The target is the bacterial endonuclease MutS2.

Target sequence: MDSKNVQTDAVELEPVEIEINGVLDLHQFSPKNTKDVVSVYLDECLALGIDTVRIIHGKGVGIQRQIVHSVLKRHPAVVEFKDADSWAGGWGATVVSLDLSHRLSEEQGV

Starting nanobody, numbered sequentially along the chain: QVQLVESGGGVVQPGRSLRLSCAASGFIILISVVGWYRQAPGKQRELVASIDGMSGDTNYADSVKGRFTISRDNSKNTMYLQMNSLKPEDTAVYYCAKLKSFSDPTNVDYWGQGTQVTVSS

Here is the predicted structure of the unmutated complex.
């Protein structure tokens, strides 16, 4: 038996709080949850009229960046996205521009 | 500007089922500690079920274990309470809530408005 149980037992740590302010830090999330977290975060930003979002996924976790970019390519309100400038995180962050008119279309109940 | 909006309450006969929904805005259910509480007339509000979004751990009141199930639809930012085998004792106003921590059910950050569930023969 060569499997190890790491001491990651479910001891509740401080709650994770994410403010809907246009900056989303993904470092604490598993790749499995990243898709839904990013998608919901963008929808909440749209509802608040935030049209520029910076998603921080880190440089050493290439899986997170790939998942983020996949979500952004499919999200109907995303106009464009790119790696952040070097002073803003570079490859460790993605800057997203949103089309706020999608918020109005969905709110009118198509 | 956190909001929690419950729906799905109603009047049902004993032994039947209901599913309550809680739509969240201003925070992300998937990564939060959220739960359901209920308050019967003349009683204190009590925890029914909670879930820690990060760990997936759940907690249930003894009176509902095996009958109620908390769940989430993370793509819709919505939490559910499936209530099976309903009893008259389950009659209460049900509230969804965002908790500050999973280990302390008395420490609630935000409450919904509540939805009435009435189980009567």
């Amino acid at each position: 038996m060569d499997s190890k149980n790491v001491q990651t037992d479910a001891v509740e740590l401080e709650p994770v709080e994410i403010e809907i302010n246009g900056v989303l830090d993904l470092h604490q999330f598993s790749p499995k949850n990243t898709k839904d977290v990013v998608s919901v975060y963008l929808d909440e930003c749209l509802a608040l009229g935030i049209d520029t979002v910076r998603i921080i996924h880190g440089k050493g976790v290439g899986i997170q960046r790939q998942i983020v970019h996949s979500v952004l390519k499919r999200h109907p309100a995303v106009v464009e996205f790119k790696d952040a400038d070097s002073w803003a995180g570079g490859w460790g962050a993605t800057v997203v521009s949103l089309d706020l008119s999608h918020r109005l279309s969905e709110e009118q109940g198509v | 500007q956190v909001q929690l909006v419950e729906s799905g309450g109603g009047v049902v006969q004993p032994g039947r089922s209901l599913r309550l929904s809680c739509a969240a805005s201003g925070f992300i259910i998937l990564i939060s500690v959220v739960g359901w509480y209920r308050q019967a007339p003349g009683k204190q509000r009590e925890l029914v079920a909670s879930i820690d979004g990060m760990s997936g751990d759940t907690n249930y009141a003894d009176s509902v274990k095996g009958r109620f199930t908390i769940s989430r639809d993370n793509s819709k930012n919505t939490m559910y309470l499936q209530m099976n085998s309903l009893k008259p004792e389950d009659t209460a106003v049900y509230y969804c809530a965002k908790l500050k921590s999973f280990s302390d059910p008395t420490n609630v950050d935000y409450w919904g408005q509540g939805t009435q569930v009435t189980v009567s023969s």

All structures and mutation effects described here come from computational prediction, not from measurement.

## Variant 1: I28T and L30M

With the starting nanobody as the reference, the CDR1 mutations I28T and L30M make predicted affinity fall. In the reference, I28 rests on the target's helical V40 and Y41, and L30 on its N33 and V37. The variant cannot be placed reliably. Threonine may be too polar for this patch, but the two effects cannot be separated.

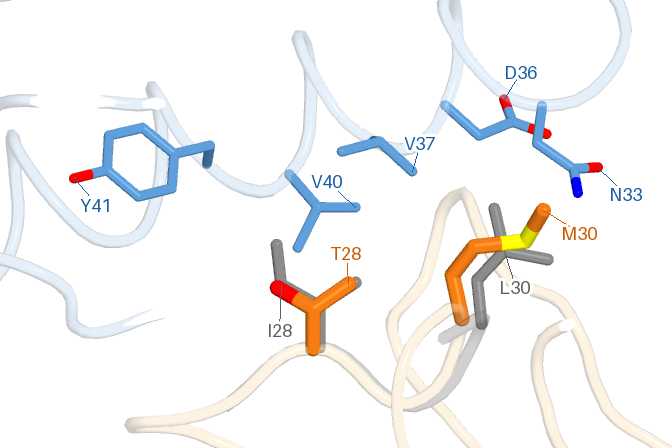
I28T and L30M overlaid on the reference pose, with old side chains gray, new ones orange, and target N33, D36, V37, V40 and Y41 blue. In every panel, a dashed line is a polar contact in that particular model; the text goes by what most predictions agree on, which may be fewer bonds.

## Variant 2: I31L

Computed binding goes down with I31L in CDR1. The isoleucine lies against the target's hydrophobic I18 and F29, whereas the variant has no well-defined binding position. Leucine is just as large and similarly nonpolar, so its different branching may fit poorly in this background.

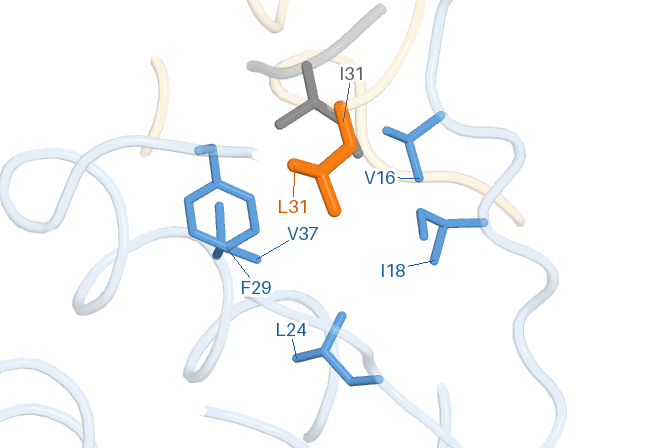
I31L near target V16, I18, F29 and V37.

## Variant 3: K98F

The CDR3 mutation K98F decreases predicted affinity. Lysine forms a salt bridge with target E17, which an uncharged aromatic ring cannot do. That loss may be why the modelled complex becomes uncertain.

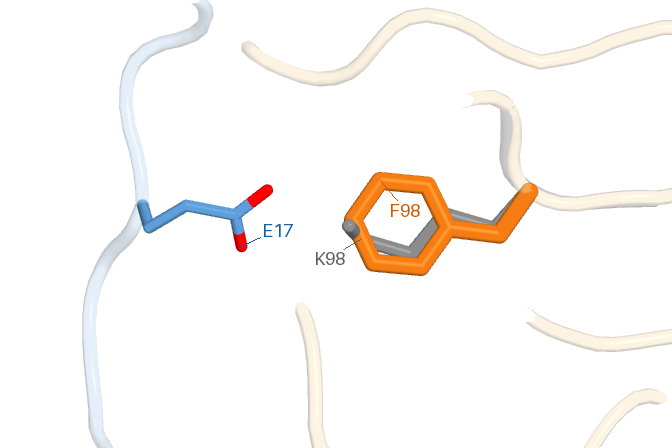
K98F overlaid on the reference pose beside target E17.

## Variant 4: L30I

L30I leaves predicted affinity about the same and is not kept. The side chain stays against target V37 and trades target N33 for D36, apparently an even exchange along the helix.

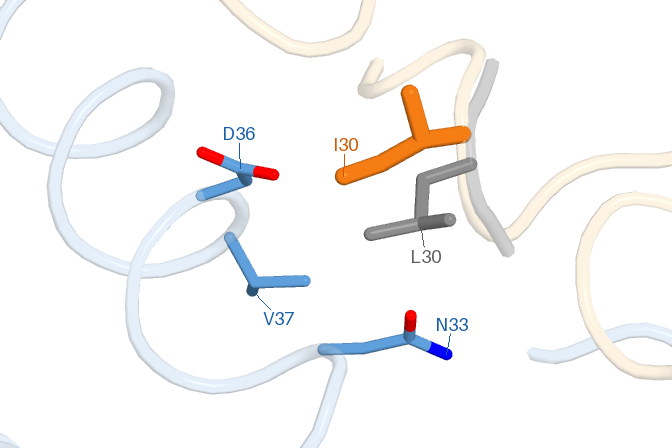
L30I beside target N33, D36 and V37.

## Variant 5: L99R

With L99R in CDR3, computed binding goes down. The leucine has no consistent contact with the target, yet the variant's placement becomes unreliable. The contacts do not explain this result.

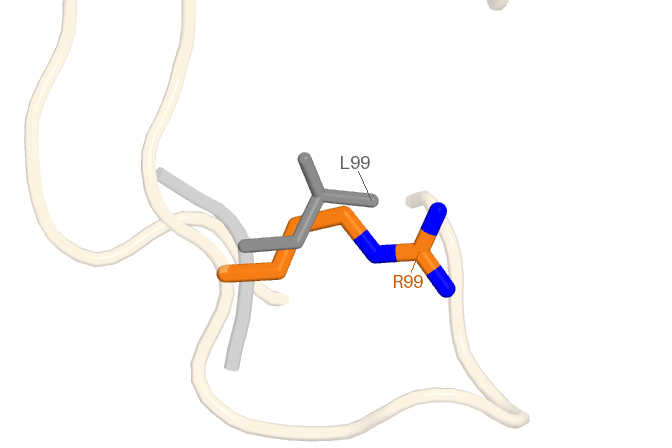
L99R, with no target residue near enough to draw.

## Variant 6: L30R and V33T

Predicted affinity falls when CDR1 receives L30R and V33T, and no convincing complex emerges. Binder L30 lies on target N33 and V37, while binder V33 has no stable partner. A long, charged arginine may suit the nonpolar V37 poorly, although V33T could also contribute.

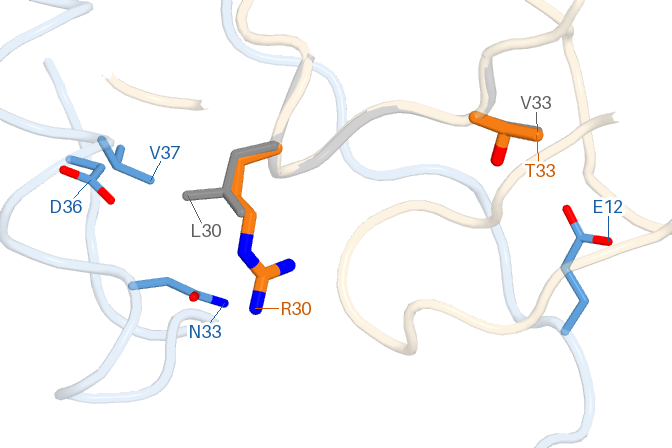
L30R and V33T overlaid on the reference pose near target E12, N33, D36 and V37.

## Variant 7: L30V

L30V increases predicted affinity, and this variant becomes the reference. Valine touches target N33 and V37, just as leucine does. Since the partners are unchanged and isoleucine brings no gain, the smaller side chain probably fits more comfortably against the helix.

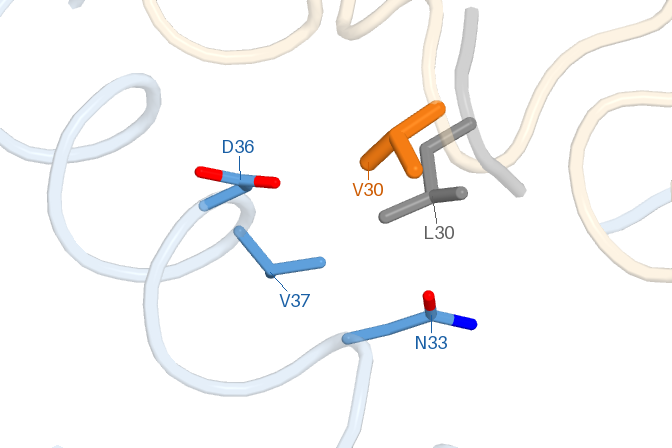
L30V beside target N33, D36 and V37.

## Variant 8: S55R

Computed binding is essentially unchanged by S55R in CDR2, so serine stays. Serine touches target L13, while arginine finds no lasting partner, which suggests that this contact contributes little.

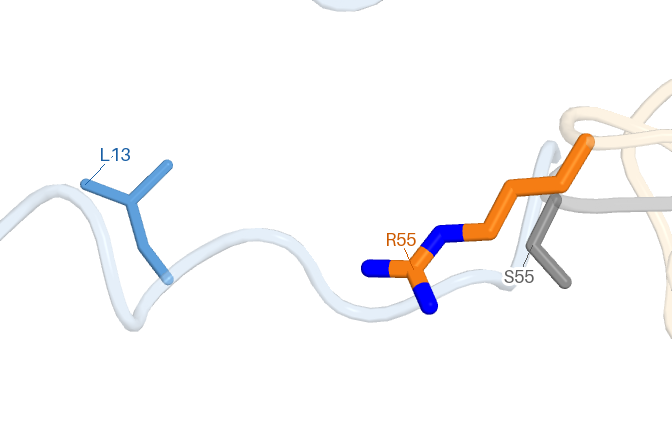
S55R near target L13.

## Variant 9: D109G

Predicted affinity holds roughly steady with D109G in CDR3, and the mutation is not adopted. Glycine removes a negative charge close to target E17, and binder V33 gains contact with target P15. Relieving the apparent repulsion gives no net benefit, perhaps because it is weak or because glycine loosens the loop.

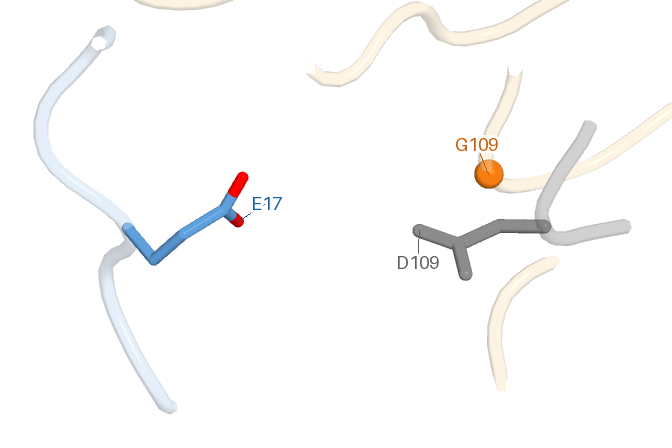
D109G near target E17.

## Variant 10: S55F

S55F makes predicted affinity fall sharply. The serine's contact with target L13 gives way to a complex with no dependable arrangement. Because the large but flexible arginine is tolerated here, the rigid ring is a likelier cause than size alone.

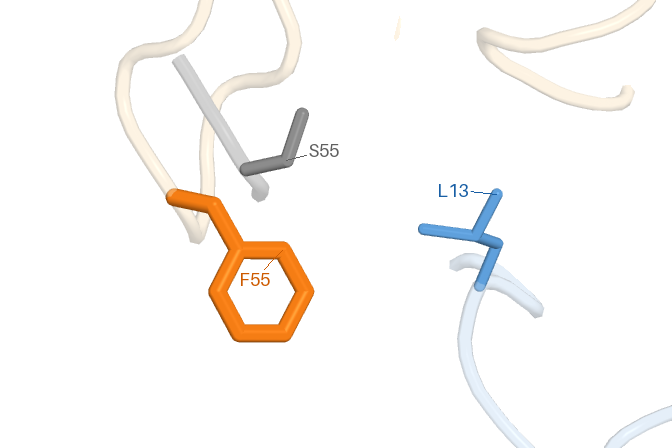
S55F near target L13.

## Variant 11: G26H and M54K

Combining G26H in CDR1 with M54K in CDR2 sends computed binding down. Histidine preserves the backbone hydrogen bond to target E44 and adds contact with target L48. Methionine only grazes target E12, Q28, F29 and N33, and lysine is similarly loose against target V16, K32 and N33. Repulsion from K32 is plausible, but neither mutation is tested alone.

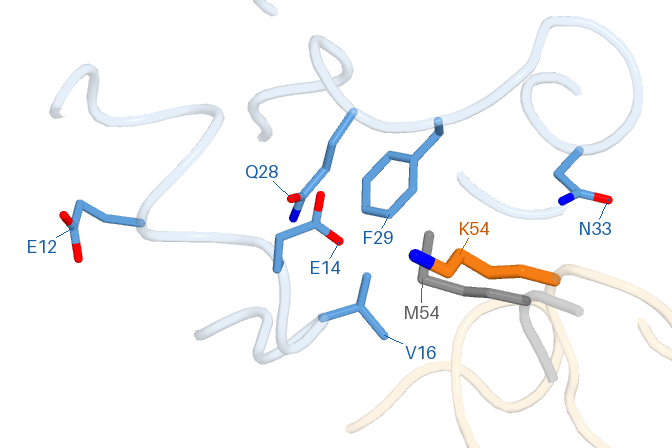
M54K among target E12, V16, Q28, F29 and N33.

## Variant 12: M54E

Predicted affinity rises with M54E, which joins L30V in the reference. Methionine's glancing contacts are replaced by a backbone hydrogen bond to target K32. A negative side chain may also be more at home near that lysine.

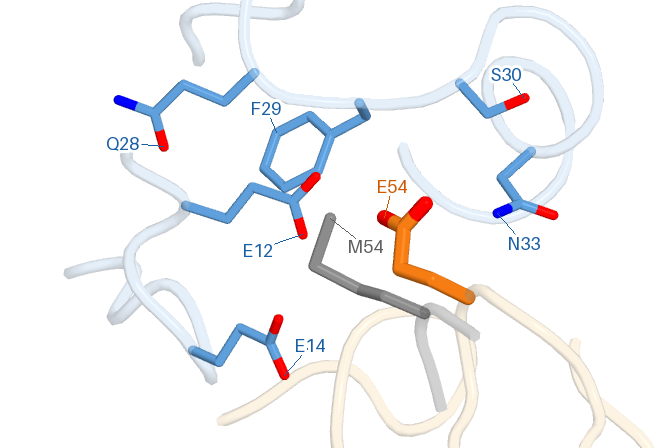
M54E near target Q28, F29, S30 and N33.

## Variant 13: E54D and K98R

The charge-preserving pair E54D and K98R decreases predicted affinity. Aspartate loses the hydrogen bond to target K32 and merely brushes it and its neighbors S30 and N33. Arginine forms a salt bridge with target E17, where K98 has no persistent contact in this reference. Aspartate's shorter reach may outweigh that gain, though the pair leaves the cause open.

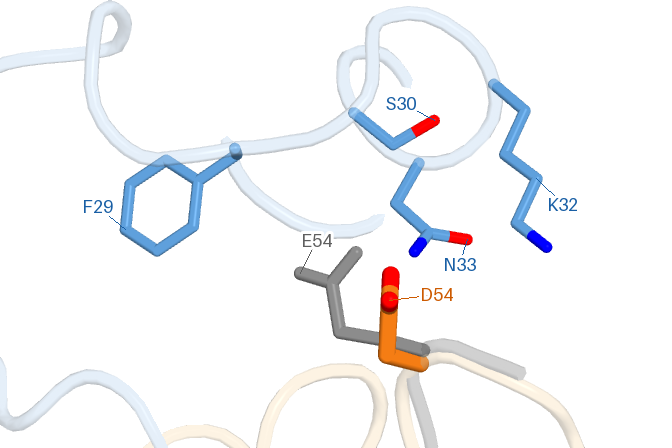
E54D near target F29, S30, K32 and N33.

## Variant 14: I31L and D52S

With I31L in CDR1 and D52S in CDR2, computed binding goes up greatly, and both enter the reference. Leucine keeps isoleucine's contacts with target I18 and F29, adds target V16 and V37, and makes a backbone-to-backbone hydrogen bond with V16. Binder position 52 has no regular target contact before or after. Meanwhile, binder E54 exchanges its bond to target K32 for one to N33 and settles against target F29 and S30.

I31L alone lowers predicted affinity in variant 2, so context evidently matters. V30, E54 or S52 may let leucine sit differently, but the gain cannot be assigned to either new mutation.

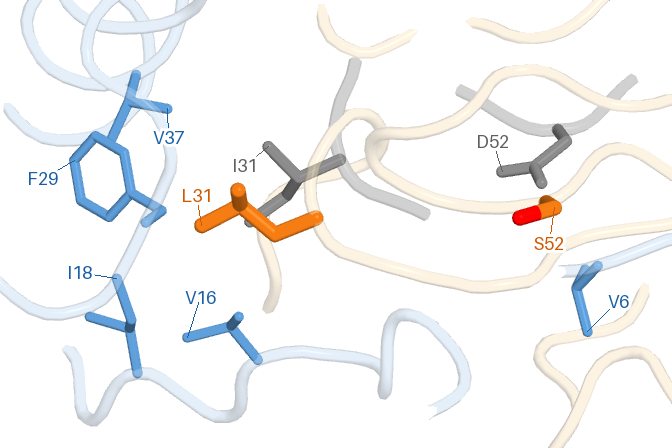
I31L and D52S with target V16, I18, F29 and V37.

## Variant 15: V30N and L31E

Predicted affinity decreases steeply with V30N and L31E. In the reference, valine touches target N33 and leucine occupies the cluster of target V16, I18, F29 and V37. The variant has no trustworthy binding geometry. Burying a charge in that cluster is probably costly, and asparagine may add to the loss.

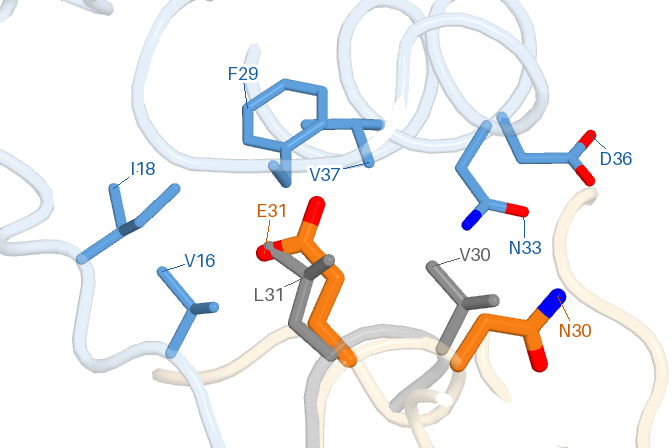
V30N and L31E overlaid on the reference pose near target V16, I18, F29, N33 and V37.

## Variant 16: E54M

The reversion E54M brings computed binding down. Glutamate lies against target F29 and S30 and hydrogen bonds to N33 and the S30 backbone. Methionine instead contacts target E12 and V16. Binder I28 gains contact with target I18, and binder S52 bonds to the target's L13 backbone, but these additions apparently do not replace glutamate's interactions.

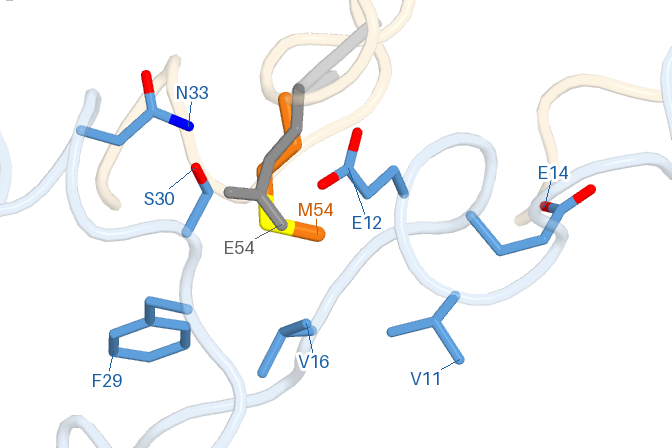
E54M among target E12, V16, F29, S30 and N33.

## Variant 17: V30Y

V30Y produces a large fall in predicted affinity. Valine sits against target N33, whereas tyrosine leaves the nanobody's position unresolved. The ring is probably too bulky beside the helix, consistent with valine's advantage over leucine.

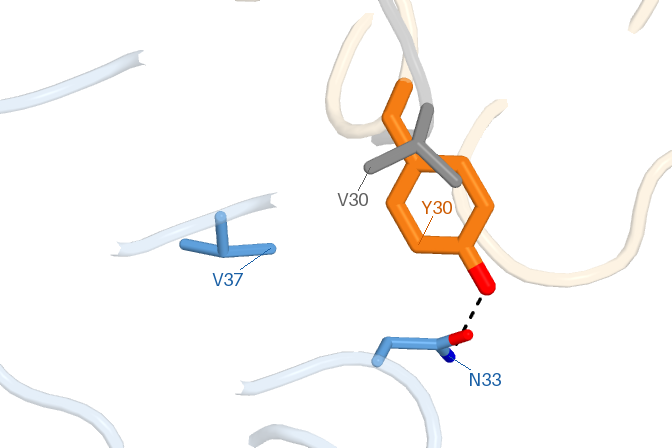
V30Y beside target N33 and V37.

## Variant 18: V33F

Computed binding stays about level with V33F in CDR1, and the reference stands. Valine only skims target P15, while phenylalanine lies along target L13, E14 and P15. Extra contact with this loop seems to add little.

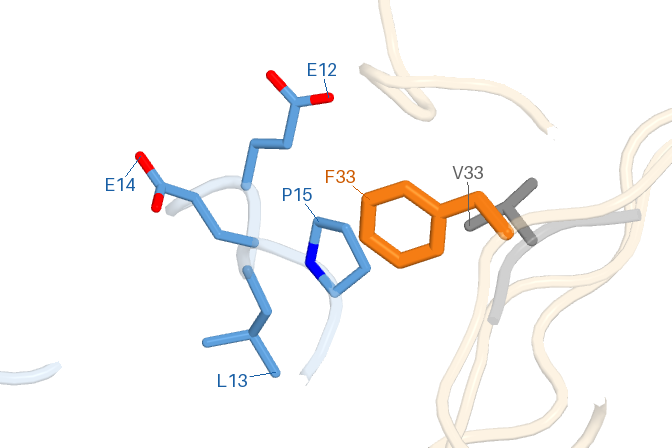
V33F beside target E12, L13, E14 and P15.

## What the predictions favor

The best design is variant 14, which carries L30V, I31L, D52S and M54E. Its interface is modelled with confidence, and its predicted affinity is far above that of the start.

Final sequence: QVQLVESGGGVVQPGRSLRLSCAASGFIIVLSVVGWYRQAPGKQRELVASISGESGDTNYADSVKGRFTISRDNSKNTMYLQMNSLKPEDTAVYYCAKLKSFSDPTNVDYWGQGTQVTVSS

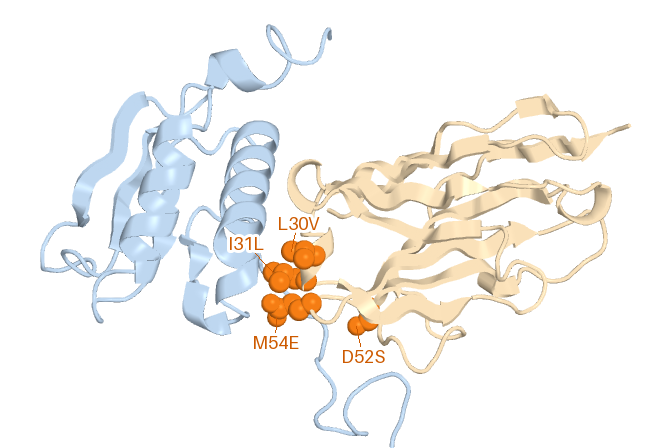
The final complex, with the target pale blue, the binder pale orange and the changed side chains as orange spheres.

The predictions favor an interface built on aliphatic side chains in CDR1. Binder I28 covers target V37, V40 and Y41, and a compact V30 meets target N33. L31 fills the cluster of target V16, I18, F29 and V37, although leucine is favored only in the design that also has V30, S52 and E54.

Polar contacts complete the site. Glutamate is preferred at binder position 54, where it hydrogen bonds to target S30 and N33, and lysine at 98 pairs with target E17. Binder G26 makes a backbone hydrogen bond to target E44, while framework residues N74 and N77, which are never varied, rest on target D36 and V40.

The predictions disfavor aromatic rings at binder positions 30, 55 and 98, and arginine at 99. Polar or charged replacements at 28, 30 and 31 also look unfavorable, though they appear only in double mutants. Enlarging binder residue 33 or removing the charge at 109 brings no clear predicted gain.